The target is the DUF397 domain-containing protein from Nocardia.

Target sequence: MRSKWFKSSFSGSEHTCVEVRFAGDLVLVRDSKYLRDASNDPAAQPVIEVAAELWQVFLDVATGPDRTEVEGVPSIVMKSDGCVVVRAGDGTALTYTRSEWDAFIAGVWAAEFRLAA

Starting minibinder: SKKKKKRLKKFWKELKKVFIKSVAKKSYSPLLSFLRKQFRYFSSSPEFYRKLQELFSIIFKKLHKLQKKENPTKKEIQKALKEIEKAAKKALN

The predicted pose of the binder on its target:
């Protein structure tokens, strides 16, 4: 179980990325590029929280062909410009480039984000 | 089934092309795009879905290993493809 923020091994060391942290009963998701904009307030960094028991459901939604909304699972919208918006039920939203999202999904398929059974 | 075998042959043929392309471009994006499109064709069965996820994990790990090399050789790429083919036959039968 990874208790620190980590990213897909498919993300380059210099690339901005999806970051994930396993925090007991929650899995936390954030955008590594948030703090690269000096105008952003570090205390206000958006973090999406997913209940640990729903994390695999989120991964299945993210890798599957179906974007059906599931209660407690963030929605994923693929925009026409290639950007991907991940939105929690409380309105918290993270926006990723296609490259950042593809690196995350590659990591998902490589079993890098599985919670320990 | 003959329909399933034909689909598998087409899948394998395209997978090889996309895998080689992904190695050459030092990018997983072509492979990811291909596999996402293929996902909807392979079943709503939960058991088969898990087998497919395991196969995709093997494919991505092989790609990742080759992309860590500065200049992967043609023989190394073909070896990875043979191992992927073996895994695919085991997983999808």
């Amino acid at each position: 179980m990874r208790s620190k923020w980590f990213k897909s091994s498919f993300s380059g060391s210099e690339h901005t990325c999806v970051e994930v942290r396993f925090a007991g009963d929650l899995v936390l998701v954030r955008d590594s590029k948030y703090l690269r904009d000096a105008s952003n307030d570090p205390a206000a960094q958006p973090v999406i929280e997913v209940a640990a028991e729903l994390w695999q459901v989120f991964l299945d939604v993210a890798t599957g062909p179906d974007r059906t909304e599931v209660e407690g699972v963030p929605s994923i919208v693929m925009k026409s410009d290639g950007c991907v918006v991940v939105r929690a039920g409380d309105g918290t939203a993270l926006t990723y480039t296609r490259s950042e999202w593809d690196a995350f999904i590659a990591g998902v398929w490589a079993a890098e984000f599985r919670l320990a059974a | 089934s003959k329909k399933k075998k034909k689909r598998l042959k087409k899948f394998w043929k395209e997978l090889k092309k996309v895998f080689i392309k992904s190695v050459a471009k030092k990018s997983y994006s072509p492979l990811l795009s291909f596999l996402r499109k293929q996902f909807r064709y392979f079943s709503s069965s939960p058991e088969f879905y898990r087998k497919l996820q395991e196969l995709f994990s093997i494919i991505f790990k092989k790609l990742h290993k080759l992309q860590k090399k500065e200049n992967p050789t043609k023989k190394e790429i073909q070896k990875a493809l043979k191992e992927i083919e073996k895994a695919a036959k085991k997983a999808l039968n």

All structures and binding outcomes here were computed, not measured.

The first variant changed binder leucine 32 to valine in helix 2, and phenylalanine 60 to glutamine and histidine 64 to arginine in helix 3. Leu32 had touched target Asp102, Ile105 and Trp109, Phe60 target Phe10, Ala106 and Trp109, and His64 target Phe10. Against the template (the best design so far), it was predicted to be a poorer binder. No reliable pose emerged, perhaps because smaller or polar side chains covered this hydrophobic patch badly.

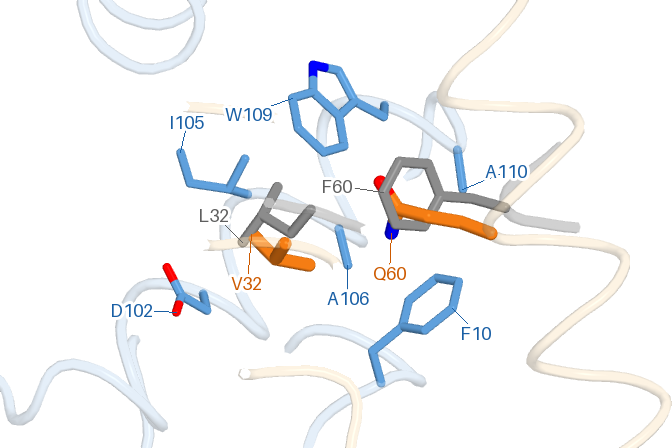
Leucine 32 to valine and phenylalanine 60 to glutamine near target Phe10 and Trp109, with old side chains gray, new ones orange and target residues blue. The close-ups each come from a single predicted structure, whose polar contacts are dashed; some don't hold up in repeat predictions, and the text doesn't count them.

Next came arginine 36 to lysine, phenylalanine 60 to isoleucine and histidine 64 to arginine. Arg36, in helix 2, had hydrogen-bonded to the target's Ala62 backbone, near its like-charged Arg67. The mutations had a neutral influence on predicted binding. Lys36 lay along the target's Thr63–Pro65 stretch, Ile60 kept phenylalanine's partners, and Arg64 added bonds to target Ser9 and Glu112. Position 60 apparently did not need a ring.

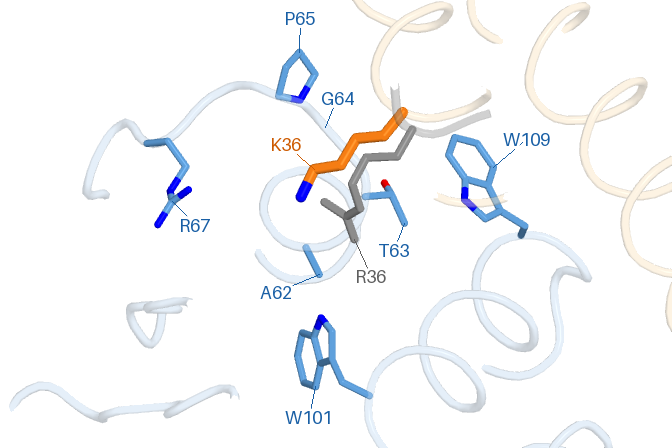
Arginine 36 to lysine beside target Ala62–Pro65 and Arg67.

Arginine 36 to glutamine was combined with serine 33 to aspartate (helix 2) and arginine 50 to glutamate (helix 3), at two positions without steady contacts. The predicted advantage went to the variant by a wide margin, and it became the template. Asp33 formed a salt bridge with target Arg98 and Gln36 bonded to the target's Gly64 backbone, while Glu50 found no partner. Shedding positive charge probably suited the target's arginines.

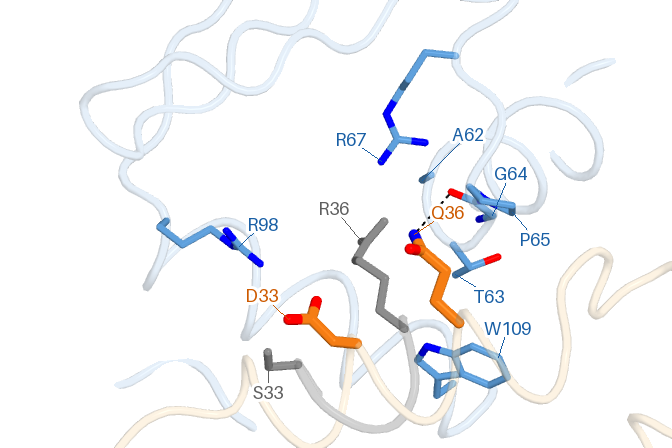
Arginine 36 to glutamine and serine 33 to aspartate near target Gly64, Arg67 and Arg98.

Tyrosine 28 to phenylalanine and leucine 35 to glutamate, in helix 2, came with lysine 61 to arginine in helix 3. Tyr28 had contacted target Phe10, Asp102, Ala103 and Ala106, Leu35 target Trp109, and Lys61 target Phe10. The predicted result was a far poorer binder, with no dependable pose. A carboxylate against tryptophan was the likeliest problem.

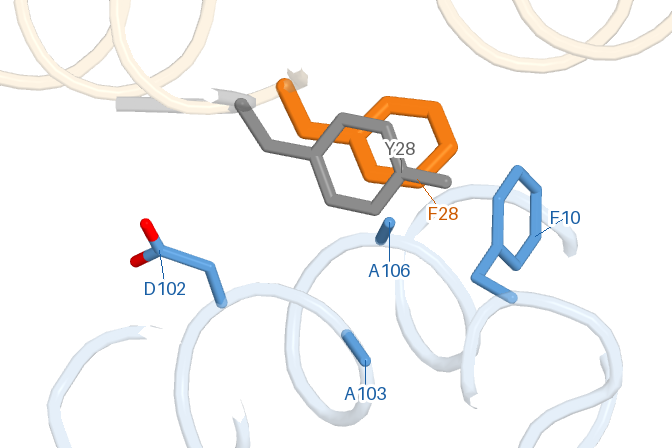
Tyrosine 28 to phenylalanine near target Phe10 and Asp102.

Leucine 32 to phenylalanine accompanied phenylalanine 39 to leucine (helix 2) and phenylalanine 56 to asparagine (helix 3). Both phenylalanines had rested on target Trp109. These mutations strongly disfavored predicted binding and left the pose uncertain. A ring may have crowded position 32, while asparagine offered little hydrophobic surface.

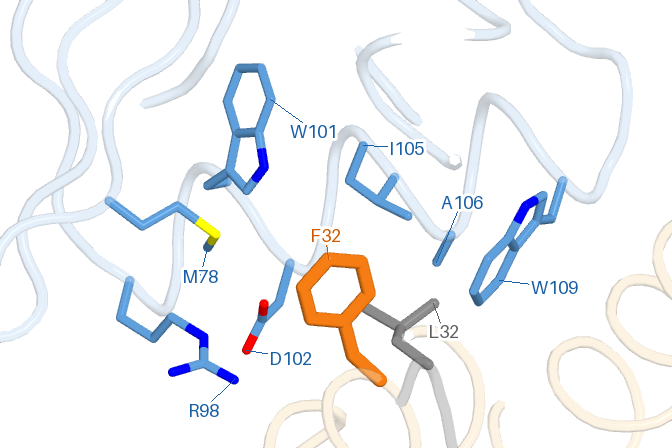
Leucine 32 to phenylalanine near target Asp102 and Ile105.

Another variant took phenylalanine 39 to glutamate and phenylalanine 60 to methionine, both neighbors of target Trp109, plus the noncontacting glutamate 54 to lysine in helix 3. The template held a large predicted advantage. Met60 lost Trp109, and Glu39 sat near target Asp60, suggesting charge repulsion.

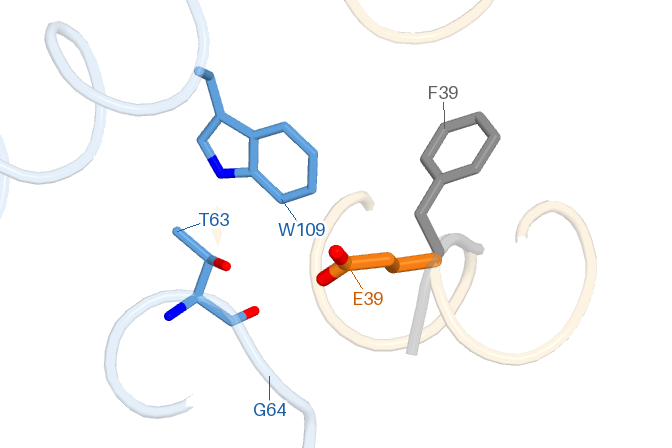
Phenylalanine 39 to glutamate near target Thr63 and Trp109.

Tyrosine 28 to leucine, glutamine 36 to histidine and phenylalanine 39 to lysine altered helix 2 where it met target Phe10, Gly64 and Trp109, respectively. Predicted binding was essentially unchanged. Leu28 retained only target Asp102, but His36 bonded to the target's Thr63–Pro65 backbone and Lys39 to its Thr63, possibly compensating.

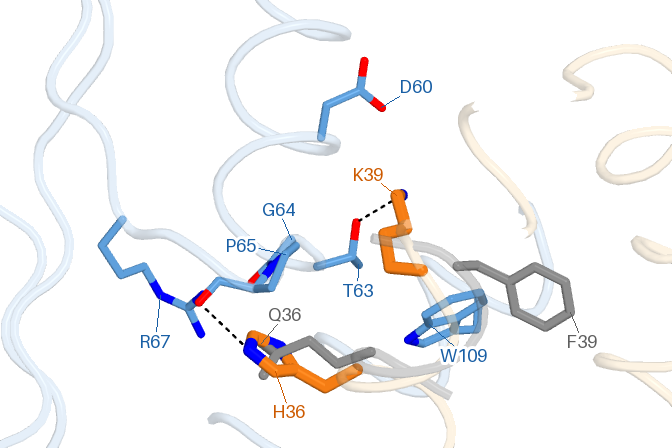
Glutamine 36 to histidine and phenylalanine 39 to lysine beside target Thr63–Pro65.

Tyrosine 28 to glycine and leucine 32 to glutamate, both facing target Asp102, came with serine 43 to asparagine, a loop position that had grazed target Asp60. The combination weighed heavily against predicted binding, and no pose was trustworthy. Glu32 would have put like charges together, and glycine tends to destabilize helices.

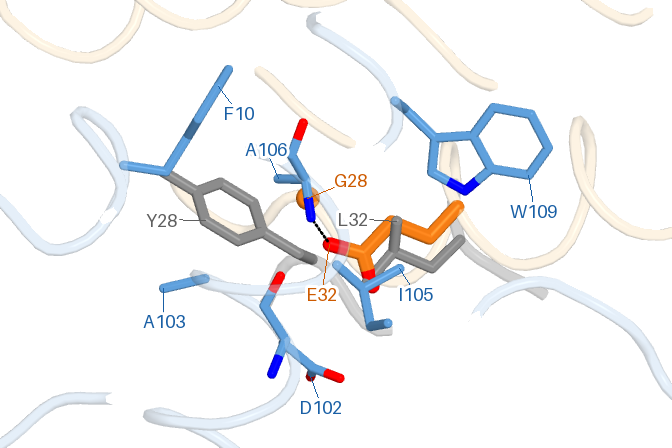
Leucine 32 to glutamate and tyrosine 28 to glycine near target Asp102 and Ile105.

Then came serine 29 to valine, glutamate 50 to aspartate and phenylalanine 56 to tyrosine. Ser29, in helix 2, had hydrogen-bonded to target Asp102, and Phe56 had touched target Trp109. The prediction favored the template. The pose shifted, and Tyr56 kept Trp109 while binder Leu35 lost it. Val29 could not replace serine's hydrogen bond, a plausible cost.

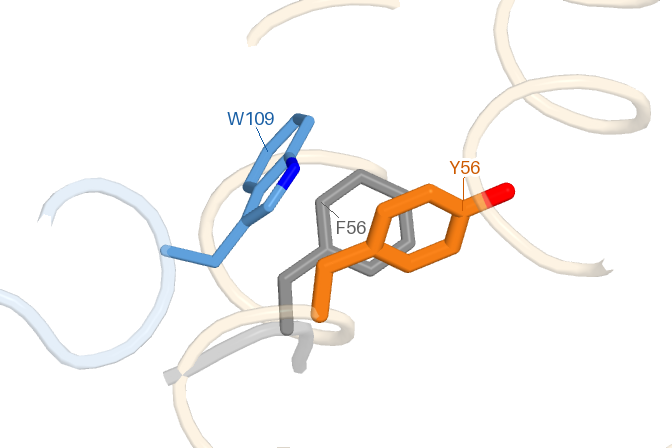
Phenylalanine 56 to tyrosine at target Trp109, with the old binder superimposed on the new pose.

Tyrosine 28 to lysine and phenylalanine 60 to methionine, both touching target Phe10 and Ala106, joined the noncontacting lysine 37 to glutamate in helix 2. This was predicted to be a better binder and became the template. Lys28 and Glu37 only brushed the target, while Met60 kept phenylalanine's partners. A shifted pose brought binder Ser29 against target Arg98 and binder Leu32 against target Trp109, which may explain the gain. Methionine had also appeared in a losing variant, so context seemed to matter.

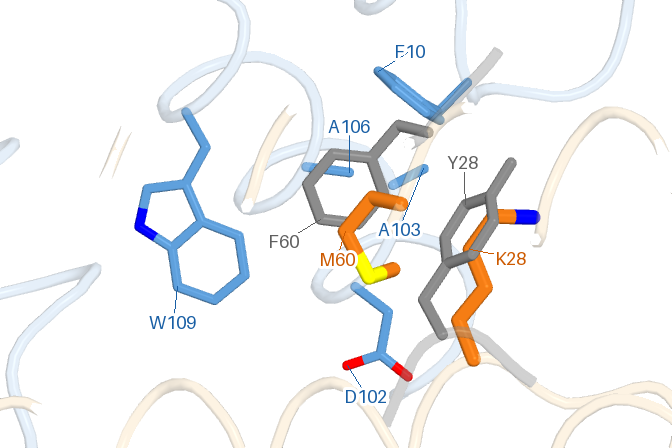
Phenylalanine 60 to methionine and tyrosine 28 to lysine near target Phe10, Ala106 and Trp109.

Serine 29 to alanine, leucine 32 to phenylalanine and glutamine 36 to alanine followed. Ser29 and Leu32 had met target Asp102, and Gln36 had bonded to the target's Ala62–Gly64 backbone. The mutations sharply disfavored predicted binding, giving no credible pose. Alanine side chains cannot hydrogen-bond, and Phe32 may again have been too bulky.

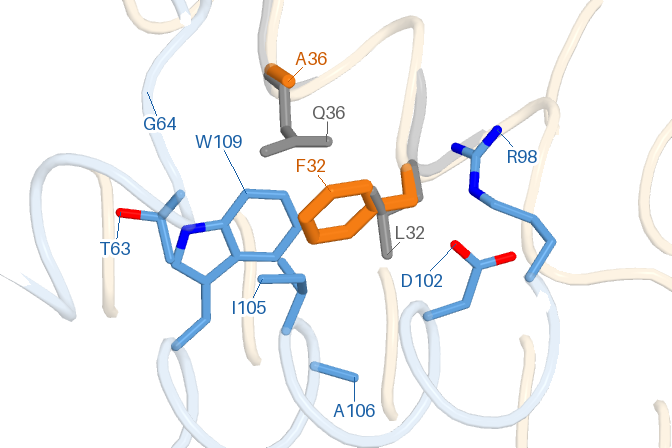
Leucine 32 to phenylalanine and glutamine 36 to alanine near target Thr63 and Ile105, with the variant overlaid on the earlier pose.

Leucine 35 to methionine came with tyrosine 49 to methionine and serine 57 to aspartate in helix 3. Leu35 and Ser57 had touched target Trp109, and Tyr49 had bonded to target Thr63. The template was far ahead in the prediction, and the variant's placement was uncertain. Asp57 may have fitted poorly against that nonpolar surface.

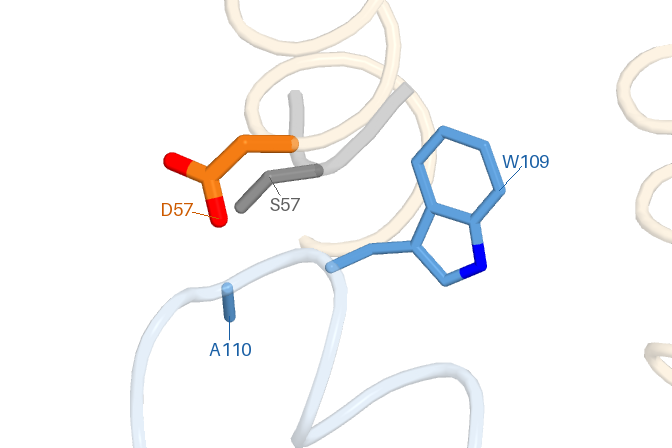
Serine 57 to aspartate near target Trp109 and Ala110.

Leucine 35 to lysine, glutamate 37 to isoleucine and glutamate 50 to proline replaced residues that, respectively, touched target Trp109, skimmed its Pro65 and now paired with its Arg114. The binder was predicted to be much poorer, without a settled pose. Lys35 brought charge to a hydrophobic contact, and Pro50 gave up a salt bridge, so either could have contributed.

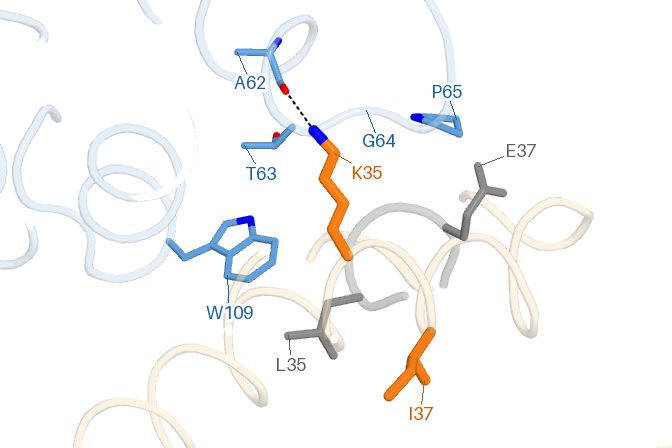
Leucine 35 to lysine and glutamate 37 to isoleucine near target Pro65 and Trp109.

Serine 29 to lysine, glutamine 36 to tyrosine and histidine 64 to valine changed the contacts with target Asp102, Ala62–Gly64 and Phe10, respectively. They strongly disfavored modelled binding, and no convincing pose appeared. Lys29 may have been repelled by target Arg98, and Tyr36 may have been too large.

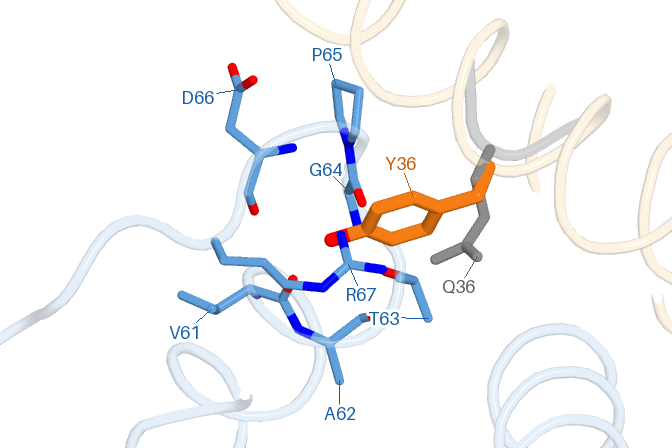
Glutamine 36 to tyrosine beside target Ala62–Pro65, with the variant overlaid on the earlier pose.

Leucine 35 to isoleucine and phenylalanine 39 to tyrosine, both on target Trp109, accompanied arginine 40 to tyrosine in helix 2. Arg40 had touched target Pro65 and paired with its Asp66. The predicted advantage lay heavily with the template. Ile35 and Tyr39 still reached Trp109, but Tyr40 lost the salt bridge and binder Leu32 slipped off Trp109, both plausible costs.

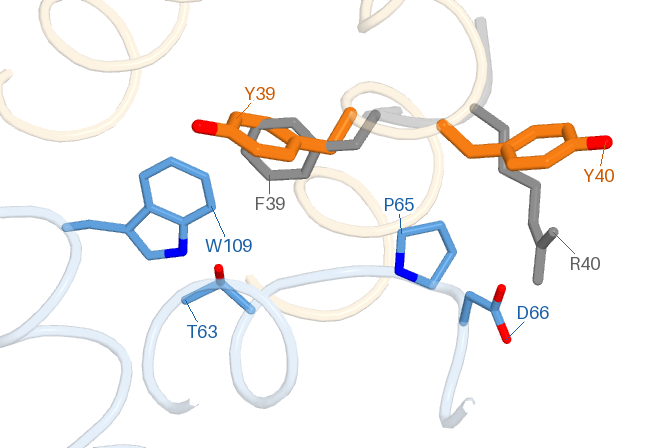
Arginine 40 and phenylalanine 39, each to tyrosine, near target Asp66 and Trp109.

Leucine 32 to isoleucine, phenylalanine 39 to glutamine and, in helix 3, glutamine 53 to asparagine all changed residues touching target Trp109. The variant was predicted to be a better binder and became the template. Ile32 and Asn53 kept their predecessors' contacts, while Gln39 traded Trp109 for a hydrogen bond to the target's Thr63 backbone. That bond may have helped, although binder Tyr49 lost its own to Thr63.

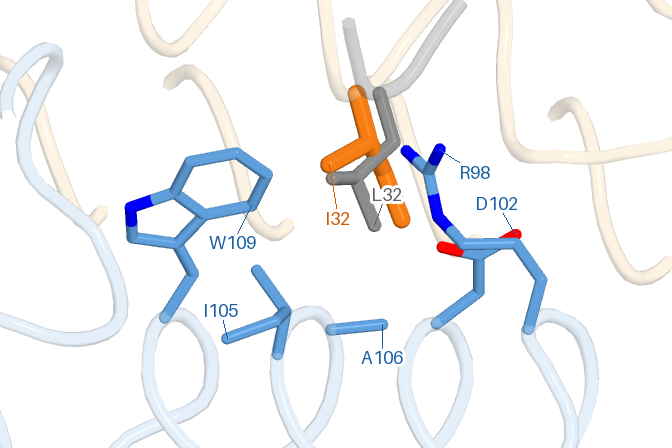
Leucine 32 to isoleucine near target Asp102, Ile105 and Trp109.

Leucine 35 to arginine and phenylalanine 56 to tyrosine, again on target Trp109, came with lysine 61 to aspartate beside target Phe10. They greatly disfavored predicted binding, leaving no reliable pose. Added polarity around these aromatic residues was a likely cause.

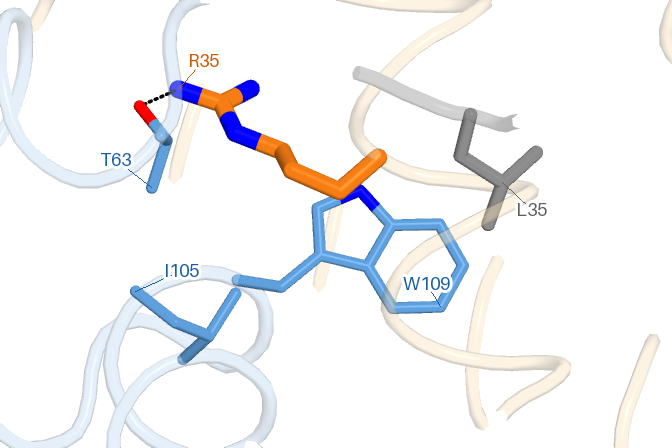
Leucine 35 to arginine near target Trp109.

Lysine 28 to methionine, serine 57 to arginine and lysine 61 to glutamate replaced residues on target Asp102, Trp109 and Phe10, respectively. The prediction was about a tie. Met28 added target Phe10 and Ala103, Arg57 touched only target Ala110, and Glu61 kept Phe10, so gains and losses may have cancelled.

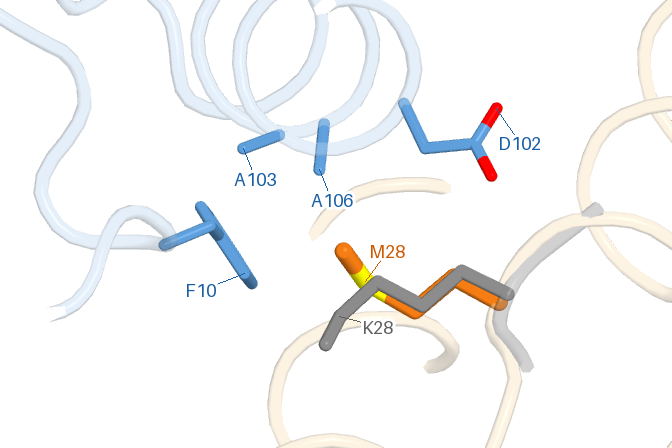
Lysine 28 to methionine near target Phe10, Asp102 and Ala103.

Glutamine 39 to valine, arginine 40 to serine and lysine 61 to tyrosine changed the partners of target Thr63, Asp66 and Phe10, respectively. A far poorer binder was predicted. It docked differently, with Val39 on target Phe10, Tyr61 on target Trp109 and Ser40 disengaged, perhaps because polar anchors to the target's loop were gone.

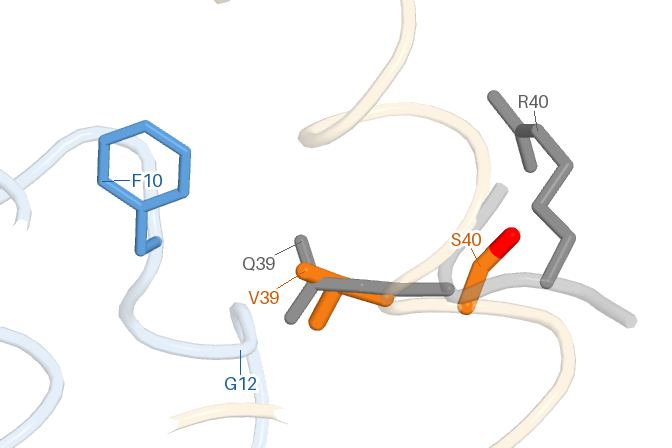
Glutamine 39 to valine and arginine 40 to serine near target Phe10 and Gly12, with the old binder superimposed on the new pose.

The best design, predicted to bind far better than the start, carried Lys28, Ile32, Asp33, Gln36, Glu37, Gln39, Glu50, Asn53 and Met60: SKKKKKRLKKFWKELKKVFIKSVAKKSKSPLIDFLQEQQRYFSSSPEFYEKLNELFSIIMKKLHKLQKKENPTKKEIQKALKEIEKAAKKALN

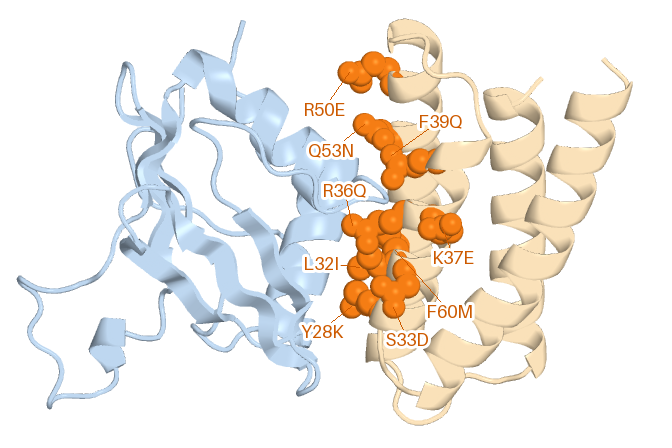
The final complex, with the target pale blue, the binder pale orange and side chains differing from the start as orange spheres.

The predictions favored hydrophobic cover for target Trp109, Ile105 and Phe10: binder leucine or isoleucine at 32, leucine at 35, phenylalanine at 56, and methionine or a similar nonpolar residue at 60. Around that core, they favored binder Ser29 against target Asp102 and hydrogen-bonding side chains such as glutamine at 36 and 39 for the target backbone around Thr63. Binder Asp33, Arg40 and Glu50 supplied charges opposite to target Arg98, Asp66 and Arg114. Position 28 was comparatively tolerant.

The predictions argued against phenylalanine or glutamate at binder position 32 and acidic residues at 39 or 57. Every variant that replaced binder Ser29, Leu35, Arg40 or Phe56 also fared worse, although the mutations always came in groups, so each individual assignment remains an inference.